# Fitting a Minibinder to a Periplasmic Copper-Binding Protein

How does a helical protein grip a surface made of flexible methionines, a tyrosine and stretches of exposed backbone? Nonpolar side chains gain from being covered, while polar groups that lose their water need new hydrogen-bond partners. That is the problem posed by our target, a periplasmic copper-binding protein from Rhodobacterales.

Here is the target: MKILSLAAALAVTATTSFAGGDHDMSMGTVTNLDRKSNVVTINHGPLKNINMPAMEMGYAVAKPSMLKGLRKGSQIHFVVEQVNGQYIVTEIMK

And here is the starting minibinder, 65 residues long: MEKEIEEALERLRKYIKNEIQYRDLVKYGRSEKSPEKKREFLDFLKQQLKQFEEEEAEMKRLFNN

In silico complex, binder last:
């Protein structure tokens, strides 16, 4: 009898996000937080690493702990990476 | 130019796995009126589509091997 219910460790194939360099972090303001869905909405300048224009957009975060200490109005520096059809915040600094 | 943006967004739909993000992109594309910013957005969409479609084609070659 096997208990293979789901050895689906989602083996995180860590796509190594490249650190975009010192001046490649983008800046934005948190306009909404949804802690239940782990989504932060950011009004930000251009995201040079993915050629995204300045806009307001909701992003999933790579880890739920990244939302700690954030609140509406927080100004942050952050990195966004496209992973498997999602735009994900992979780094946040205050 | 709006027609090209709409076509790019429609083609992008199957690659974006986050519905909220897709809706945000559509909302931006419909609300932005600056020709310069529309051009920048279209360039972004085209770049994303190129990457997704190339990855899909490569996966098909590997999967069908």
């Amino acid at each position: 009898m096997k208990i293979l219910s789901l050895a689906a460790a989602l083996a995180v194939t860590a796509t190594t996000s490249f650190a975009g360099g010192d001046h490649d972090m983008s800046m934005g303001t948190v306009t909404n937080l949804d802690r239940k869905s782990n989504v932060v909405t950011i009004n930000h300048g251009p995201l040079k690493n993915i050629n995204m224009p300045a806009m307001e957009m909701g992003y999933a975060v790579a880890k739920p702990s990244m939302l700690k200490g954030l609140r509406k109005g927080s100004q942050i520096h952050f990195v966004v990476e496209q992973v498997n059809g999602q735009y994900i915040v992979t780094e946040i600094m205050k | 130019m709006e027609k090209e943006i709409e076509e790019a967004l429609e083609r992008l739909r199957k690659y974006i796995k986050n519905e909220i993000q897709y809706r945000d992109l559509v909302k931006y594309g419909r609300s932005e009126k600056s020709p310069e910013k529309k051009r920048e957005f279209l360039d972004f969409l085209k770049q994303q589509l190129k990457q997704f479609e190339e990855e899909e084609a490569e996966m098909k070659r590997l999967f069908n091997n």

All the structures and binding effects we discuss are a prediction model's presumably sensible guesses, and none has been measured.

At the outset, the binder's second helix lies against target M55, M57 and G58. Its third helix reaches from the target's N51–P53 loop to Y87 and Q82, and the loop after its first helix meets target G85. We build each candidate from the best design so far, called the reference, and compare the two.

## 1. F52→L

We begin in the third helix with F52→L, which is predicted to be tolerated. Phenylalanine rests against target Q82 and G85, whereas leucine only grazes Q82. The ring's extra contact seems to add little, and the starting design remains the reference.

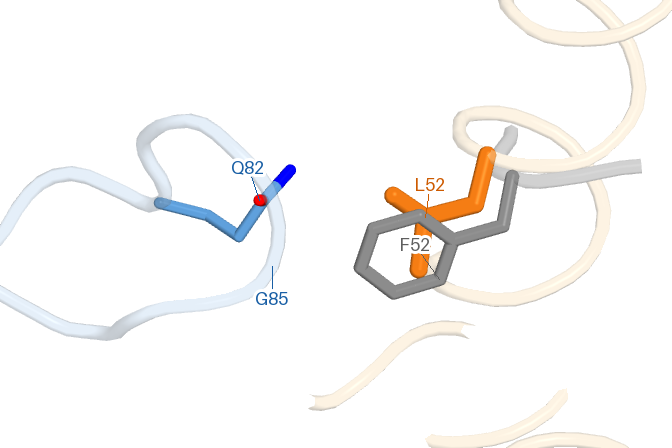
F52→L beside target Q82 and G85, with the old side chain gray, the new one orange and target residues blue. Each close-up shows one of several predicted models, with close polar atoms joined by dashes; the text goes by what most predictions agree on, which may be fewer bonds.

## 2. Q47→T

Q47→T, on the same helix, leaves the modelled interaction about as strong. Glutamine hydrogen-bonds to target N51, which the shorter threonine hardly reaches. That bond appears dispensable here, but with nothing gained, we keep Q47.

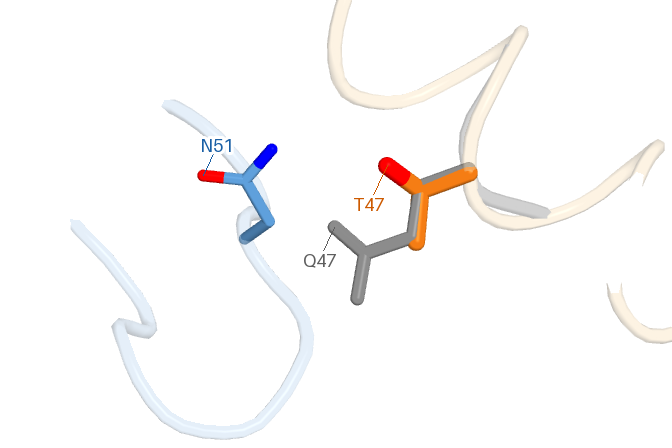
Q47→T near target N51, with the old binder superimposed on the new pose.

## 3. Q21→N and Q48→E

Together, Q21→N and Q48→E bring a predicted gain. In the second helix, asparagine retains glutamine's contacts with target M57 and Y87 and its hydrogen bonds to the backbone of G58 and Y87. In the third, glutamate still hydrogen-bonds to Y87, though it lies less snugly against it.

Elsewhere, binder I20 now meets target V39 and G58, and binder Q47 bonds to the backbone of target I50, while binder Y28 leaves target P53. Perhaps the shorter amide draws the helix closer, but we cannot separate the two substitutions. Both enter the reference.

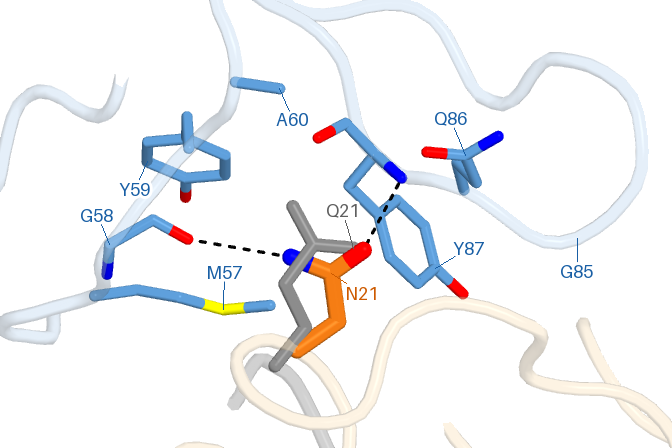
Q21→N among target M57, G58, Y59 and Y87.

## 4. N21→M

With N21→M, the modelled interaction gets much weaker. The binder can no longer be placed reliably, so we have no new contacts to read. Methionine lacks the amide that bonds to the backbone of target G58 and Y87, a plausible cause of the loss.

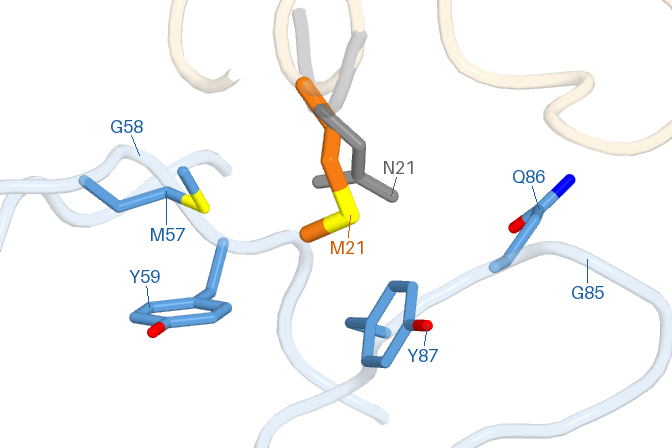
N21→M with target M57, G58 and Y87.

## 5. Y28→H

Y28→H, further along the second helix, is predicted to boost binding. Both rings lie against target M55, so the contacts do not explain why the smaller one does better. We carry H28 forward.

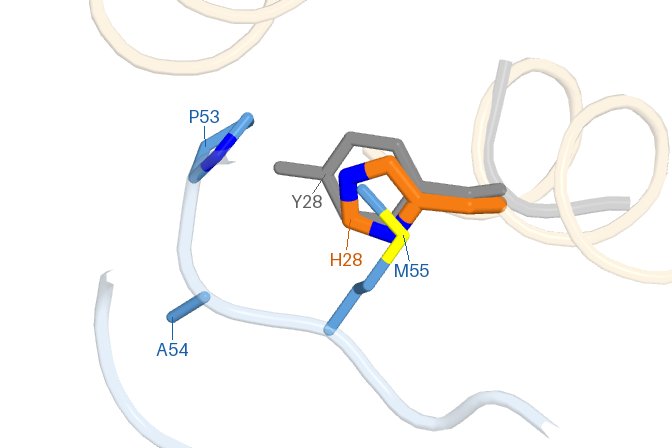
Y28→H beside target P53, A54 and M55.

## 6. H28→E

H28→E makes little difference to predicted binding. Glutamate touches target M55 just as histidine does, suggesting that this position needs no aromatic ring. The reference keeps histidine.

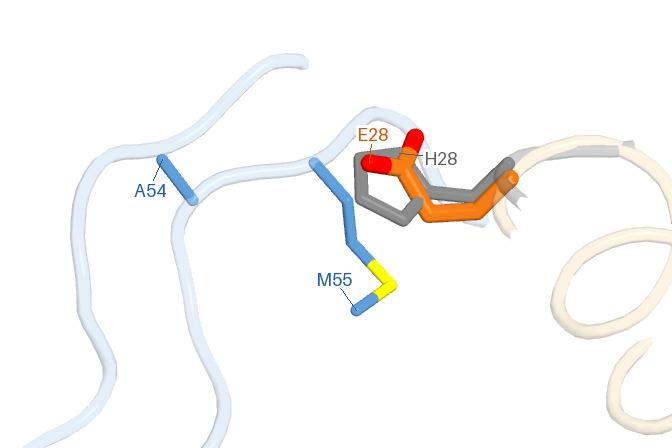
H28→E next to target A54 and M55.

## 7. K17→Q and N21→G

Pairing K17→Q with N21→G produces a large predicted loss. In the binder's loop, residue 17 keeps its contact with target G85, including a hydrogen bond between the two backbones. Glycine at 21, however, merely brushes target M57 and G58, and asparagine's hydrogen bonds are gone. That makes N21→G the likelier cause, in line with the methionine result.

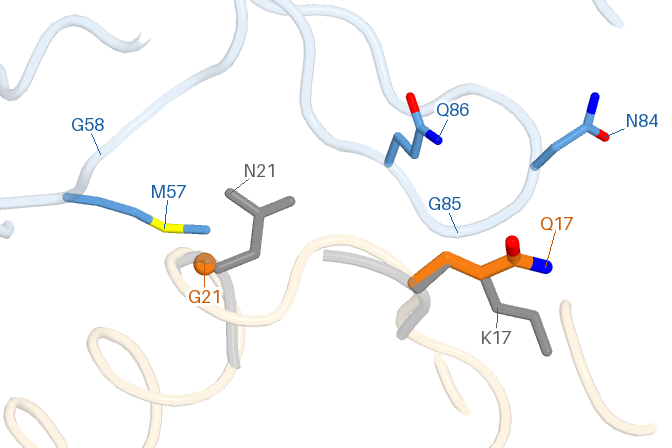
N21→G and K17→Q near target M57, G58 and G85, with the old binder superimposed on the new pose.

## 8. N18→Q and E48→W

N18→Q with E48→W is predicted to be very damaging. Loop residue 18 stays against target Q86. Tryptophan touches target Y87 but lacks glutamate's hydrogen bond to it; binder F44 also loses Y87, and binder Q47 loses its bond to target I50. The bulky ring may be unsettling the third helix.

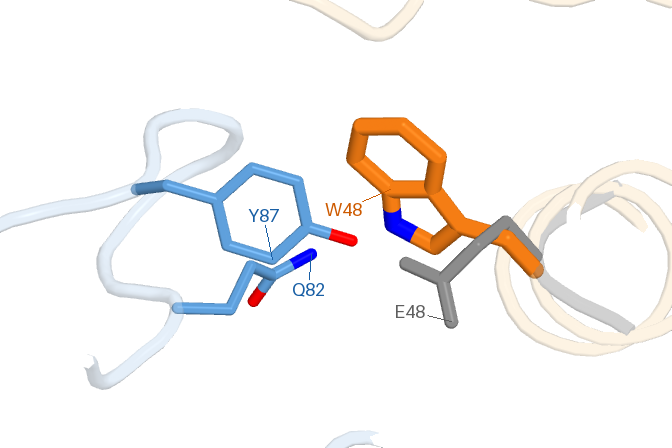
E48→W by target Q82 and Y87, with the old binder superimposed on the new pose.

## 9. N18→L and E48→F

At the same positions, N18→L and E48→F are predicted to diminish binding sharply. Leucine keeps the contact with target Q86. Phenylalanine reaches target Q82 and Y87, but its ring cannot replace the hydrogen bond. Binder F41, F44 and Q47 lose their links to target P53, Y87 and I50, respectively. We again suspect position 48, although residue 18 changes too.

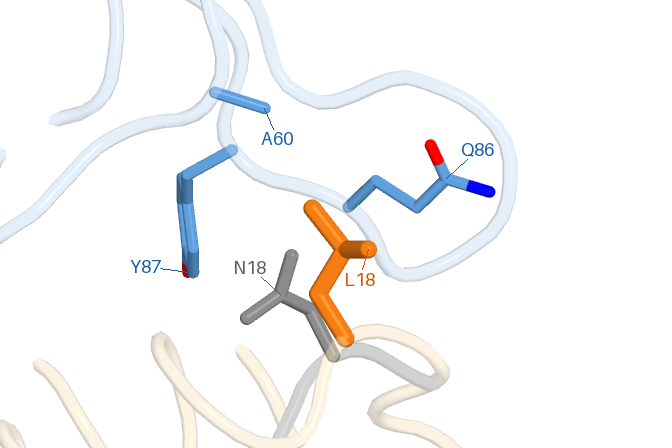
N18→L near target A60, Q86 and Y87.

## 10. D24→F and E48→Q

The combination of D24→F and E48→Q is predicted to be roughly neutral. In the second helix, aspartate touches target M57 and bonds to the backbone of G58; phenylalanine gives up that bond and spreads over target T41, E56, M57 and G58. Glutamine at 48 preserves the bond to target Y87. Gains and losses may cancel, and neither substitution is kept.

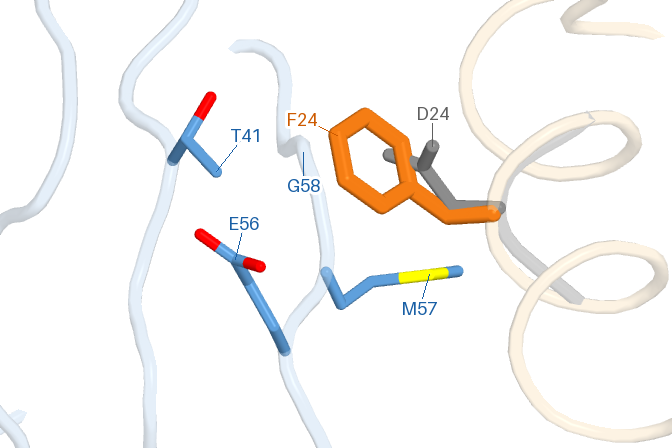
D24→F against target T41, E56, M57 and G58.

## 11. N18→S, D24→S and L25→F

With N18→S, D24→S and L25→F, the modelled interaction gets stronger. Serine at 18 only skims target G85 and Q86, while serine at 24 preserves aspartate's contacts. At 25, leucine touches target M55 and M57, but phenylalanine also reaches M52 and Y87. Meanwhile, binder F41 loses target M55, and binder F44 loses target Y87.

Aromatic rings pair well with methionine's polarizable sulfur, so F25 is an attractive explanation, although this candidate does not isolate it. All three substitutions join the reference.

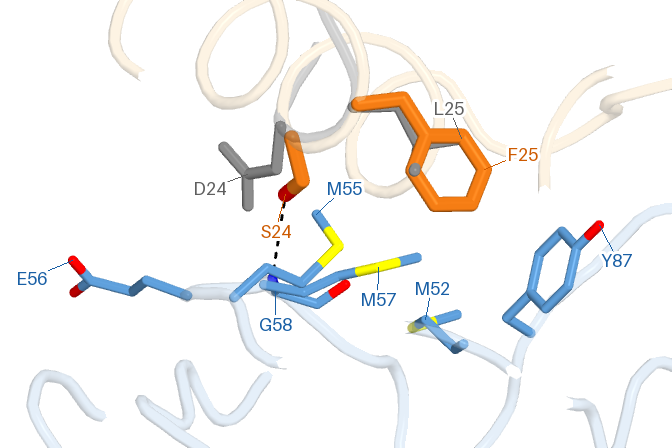
L25→F and D24→S with target M52, M55, M57, G58 and Y87, the old binder superimposed on the new pose.

## 12. S24→N, E40→K and Q47→V

A large predicted loss follows S24→N, E40→K and Q47→V. Asparagine keeps serine's contacts, and lysine gives up only a faint touch on target P53. Valine loses the hydrogen bonds to target I50 and N51, and binder E48 loosens against target Y87 even as binder F44 regains it. Since threonine is tolerated at 47 in the starting design, we should be wary of blaming valine alone.

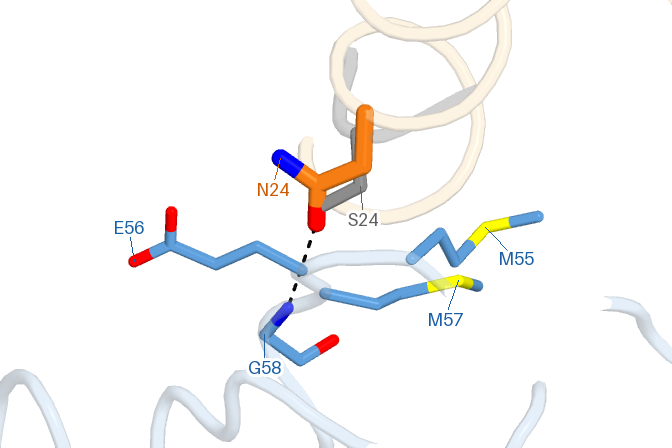
S24→N alongside target M55, E56, M57 and G58.

## 13. E48→D

E48→D is predicted to diminish binding. Aspartate retains the charge and the hydrogen bond to target Y87, but no longer nestles against that residue. Binder Q47 also loses its bond to target I50, despite closer contact with N51. Side-chain length seems to matter at 48, so glutamate stays.

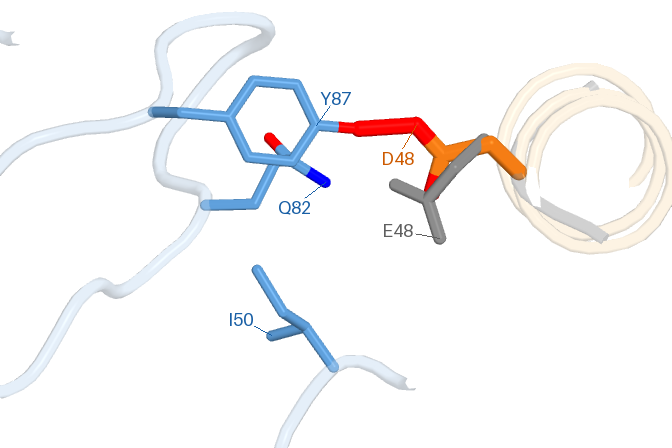
E48→D among target I50, Q82 and Y87.

## 14. F25→S and F41→W

Under F25→S and F41→W, the modelled interaction becomes far weaker. No trustworthy arrangement of the complex emerges. Serine is presumably too small and polar to cover the target's methionines, though the larger ring at 41, where phenylalanine meets target P53, could also contribute.

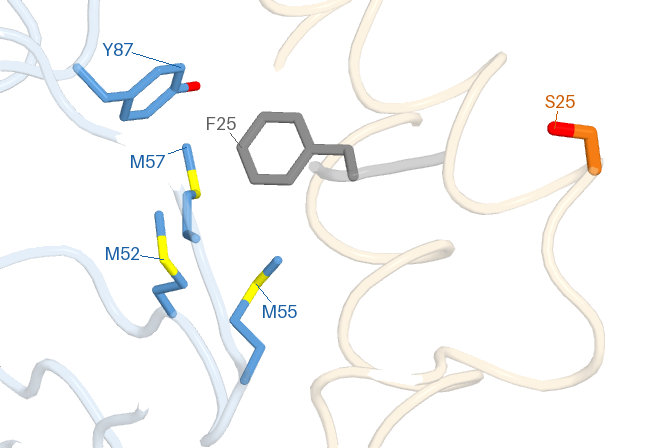
F25→S with target M52, M55, M57 and Y87, the candidate superimposed on the reference pose.

## 15. F25→M

F25→M alone is predicted to be severely damaging. The binder's placement is again uncertain. Because methionine is itself hydrophobic, we infer that the patch of target M52, M55, M57 and Y87 also selects for shape. A flat ring, or the earlier branched leucine, may fit in a way that a flexible chain does not.

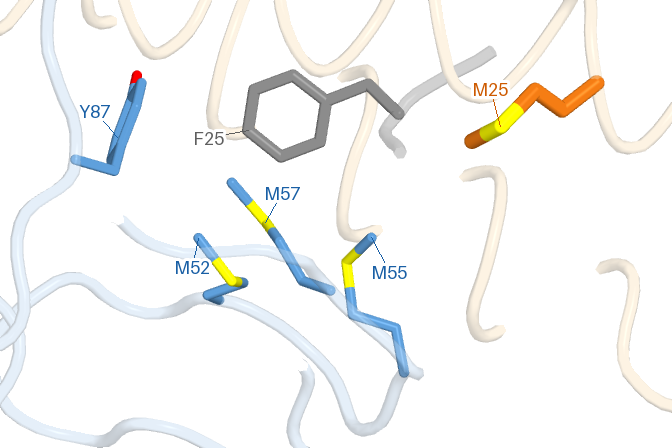
F25→M with target M52, M55, M57 and Y87, the candidate superimposed on the reference pose.

## 16. I20→F, H28→M and E48→W

Predicted binding falls steeply with I20→F, H28→M and E48→W. Residue 20 still meets target V39 and G58, and residue 28 still meets M55. Tryptophan touches target Q82 and this time hydrogen-bonds to Y87, but binder F52 loses Q82 and binder Q47 loses its bond to target I50. Crowding at 48 is plausible, without clearing the other substitutions.

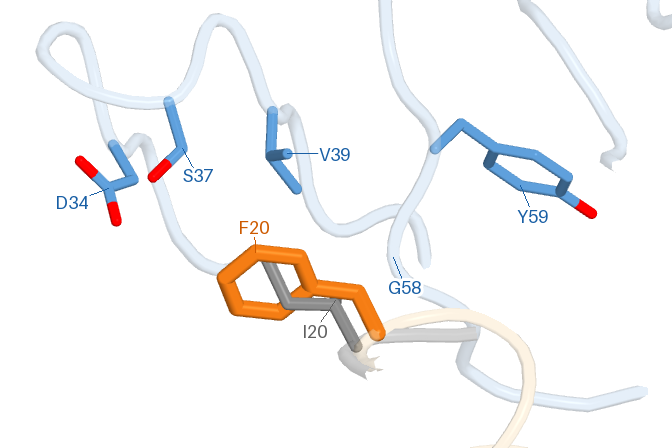
I20→F near target S37, V39, G58 and Y59.

## 17. N21→Q and E48→K

N21→Q plus E48→K gives a heavy predicted loss. Glutamine makes the same contacts as asparagine, while lysine abandons target Y87 for the backbone of I50. Binder I20, S24 and Q47 lose their links to target V39, G58 and I50, respectively. This partly reverses the gains of candidate 3, and either substitution could be responsible.

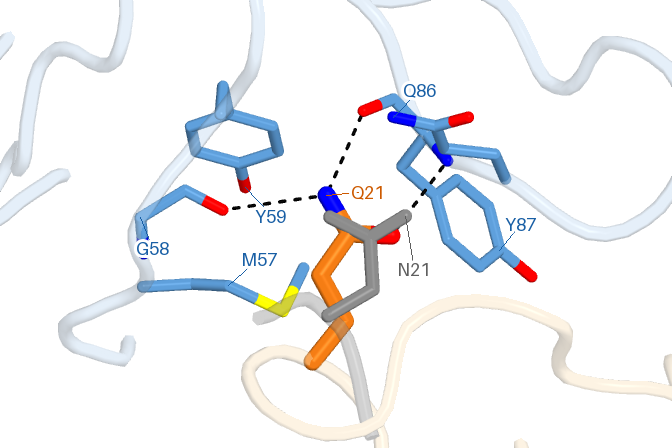
N21→Q among target M57, G58 and Y87.

## 18. Y15→T

In the first helix, Y15→T makes the modelled interaction much weaker. Tyrosine has only a glancing contact with target G85, and threonine has no lasting one, which hardly explains so large an effect. The ring might instead support the binder's own fold.

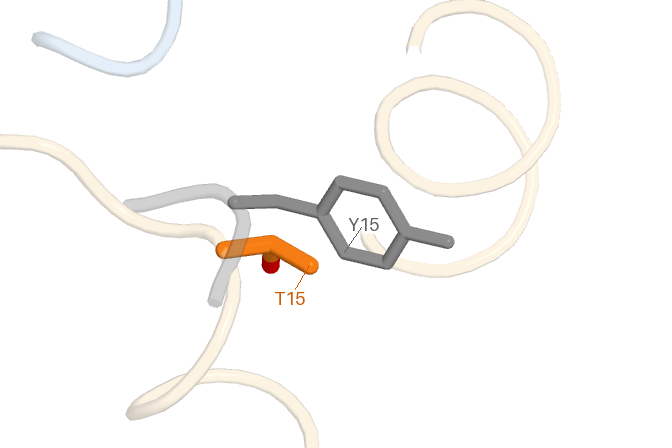
Y15→T, with no target residue close enough to be drawn.

## 19. F25→D, F44→Y and F63→G

F25→D, F44→Y and F63→G are predicted to diminish binding greatly. The complex is too uncertain to read. Aspartate would bring a charge to the target's methionine patch, tyrosine adds a hydroxyl where F44 meets target N51, M52 and P53, and glycine may destabilize the third helix away from the interface. Any of these could contribute.

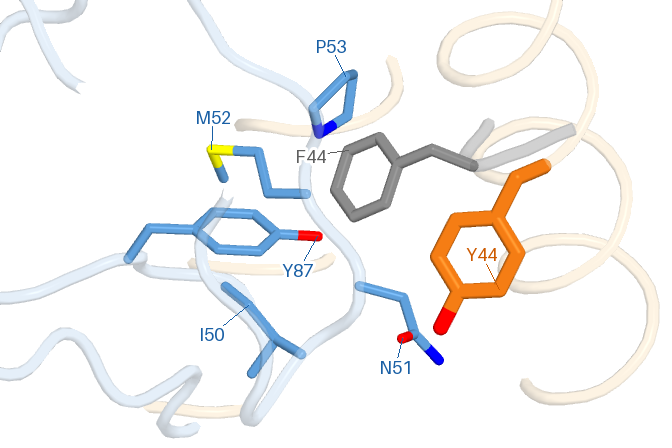
F44→Y by target N51, M52, P53 and Y87, the candidate superimposed on the reference pose.

## What the predictions favor

The best design is candidate 11, with far stronger predicted binding than the start. It carries N18→S, Q21→N, D24→S, L25→F, Y28→H and Q48→E.

Its sequence is: MEKEIEEALERLRKYIKSEINYRSFVKHGRSEKSPEKKREFLDFLKQELKQFEEEEAEMKRLFNN

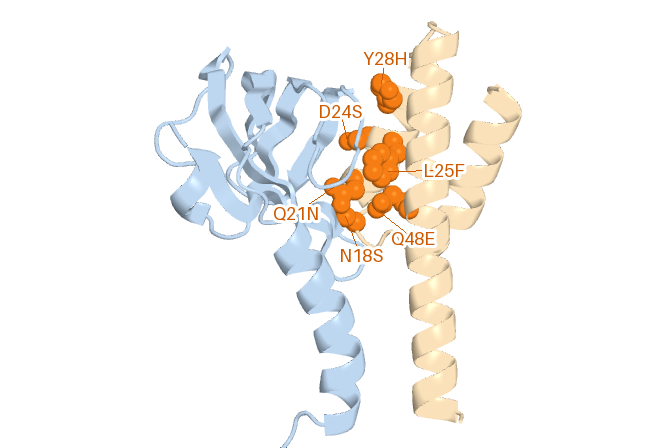
The final complex, with the target pale blue, the binder pale orange and side chains that differ from the start as orange spheres.

At the center of the interface, the predictions favor phenylalanine at binder position 25, covering the target's methionines and Y87, and asparagine at 21, bonding to the backbone of target G58 and Y87. At 48, they favor a polar side chain long enough to lie against Y87 and hydrogen-bond to it: glutamate, or perhaps glutamine.

Around this core, binder K17 pairs with the backbone of target G85, I20 covers target V39, F41 and F44 meet the target's P53 loop, and Q47 bonds to target I50 and N51. Binder positions 24, 28, 47 and 52 allow some variation, with histidine preferred to tyrosine at 28.

The predictions argue against removing the amide at 21, putting methionine at 25, shortening the side chain at 48, or trading Y15 for threonine. With less certainty, because other substitutions accompany them, they also disfavor small polar residues at 25 and aromatic rings or lysine at 48.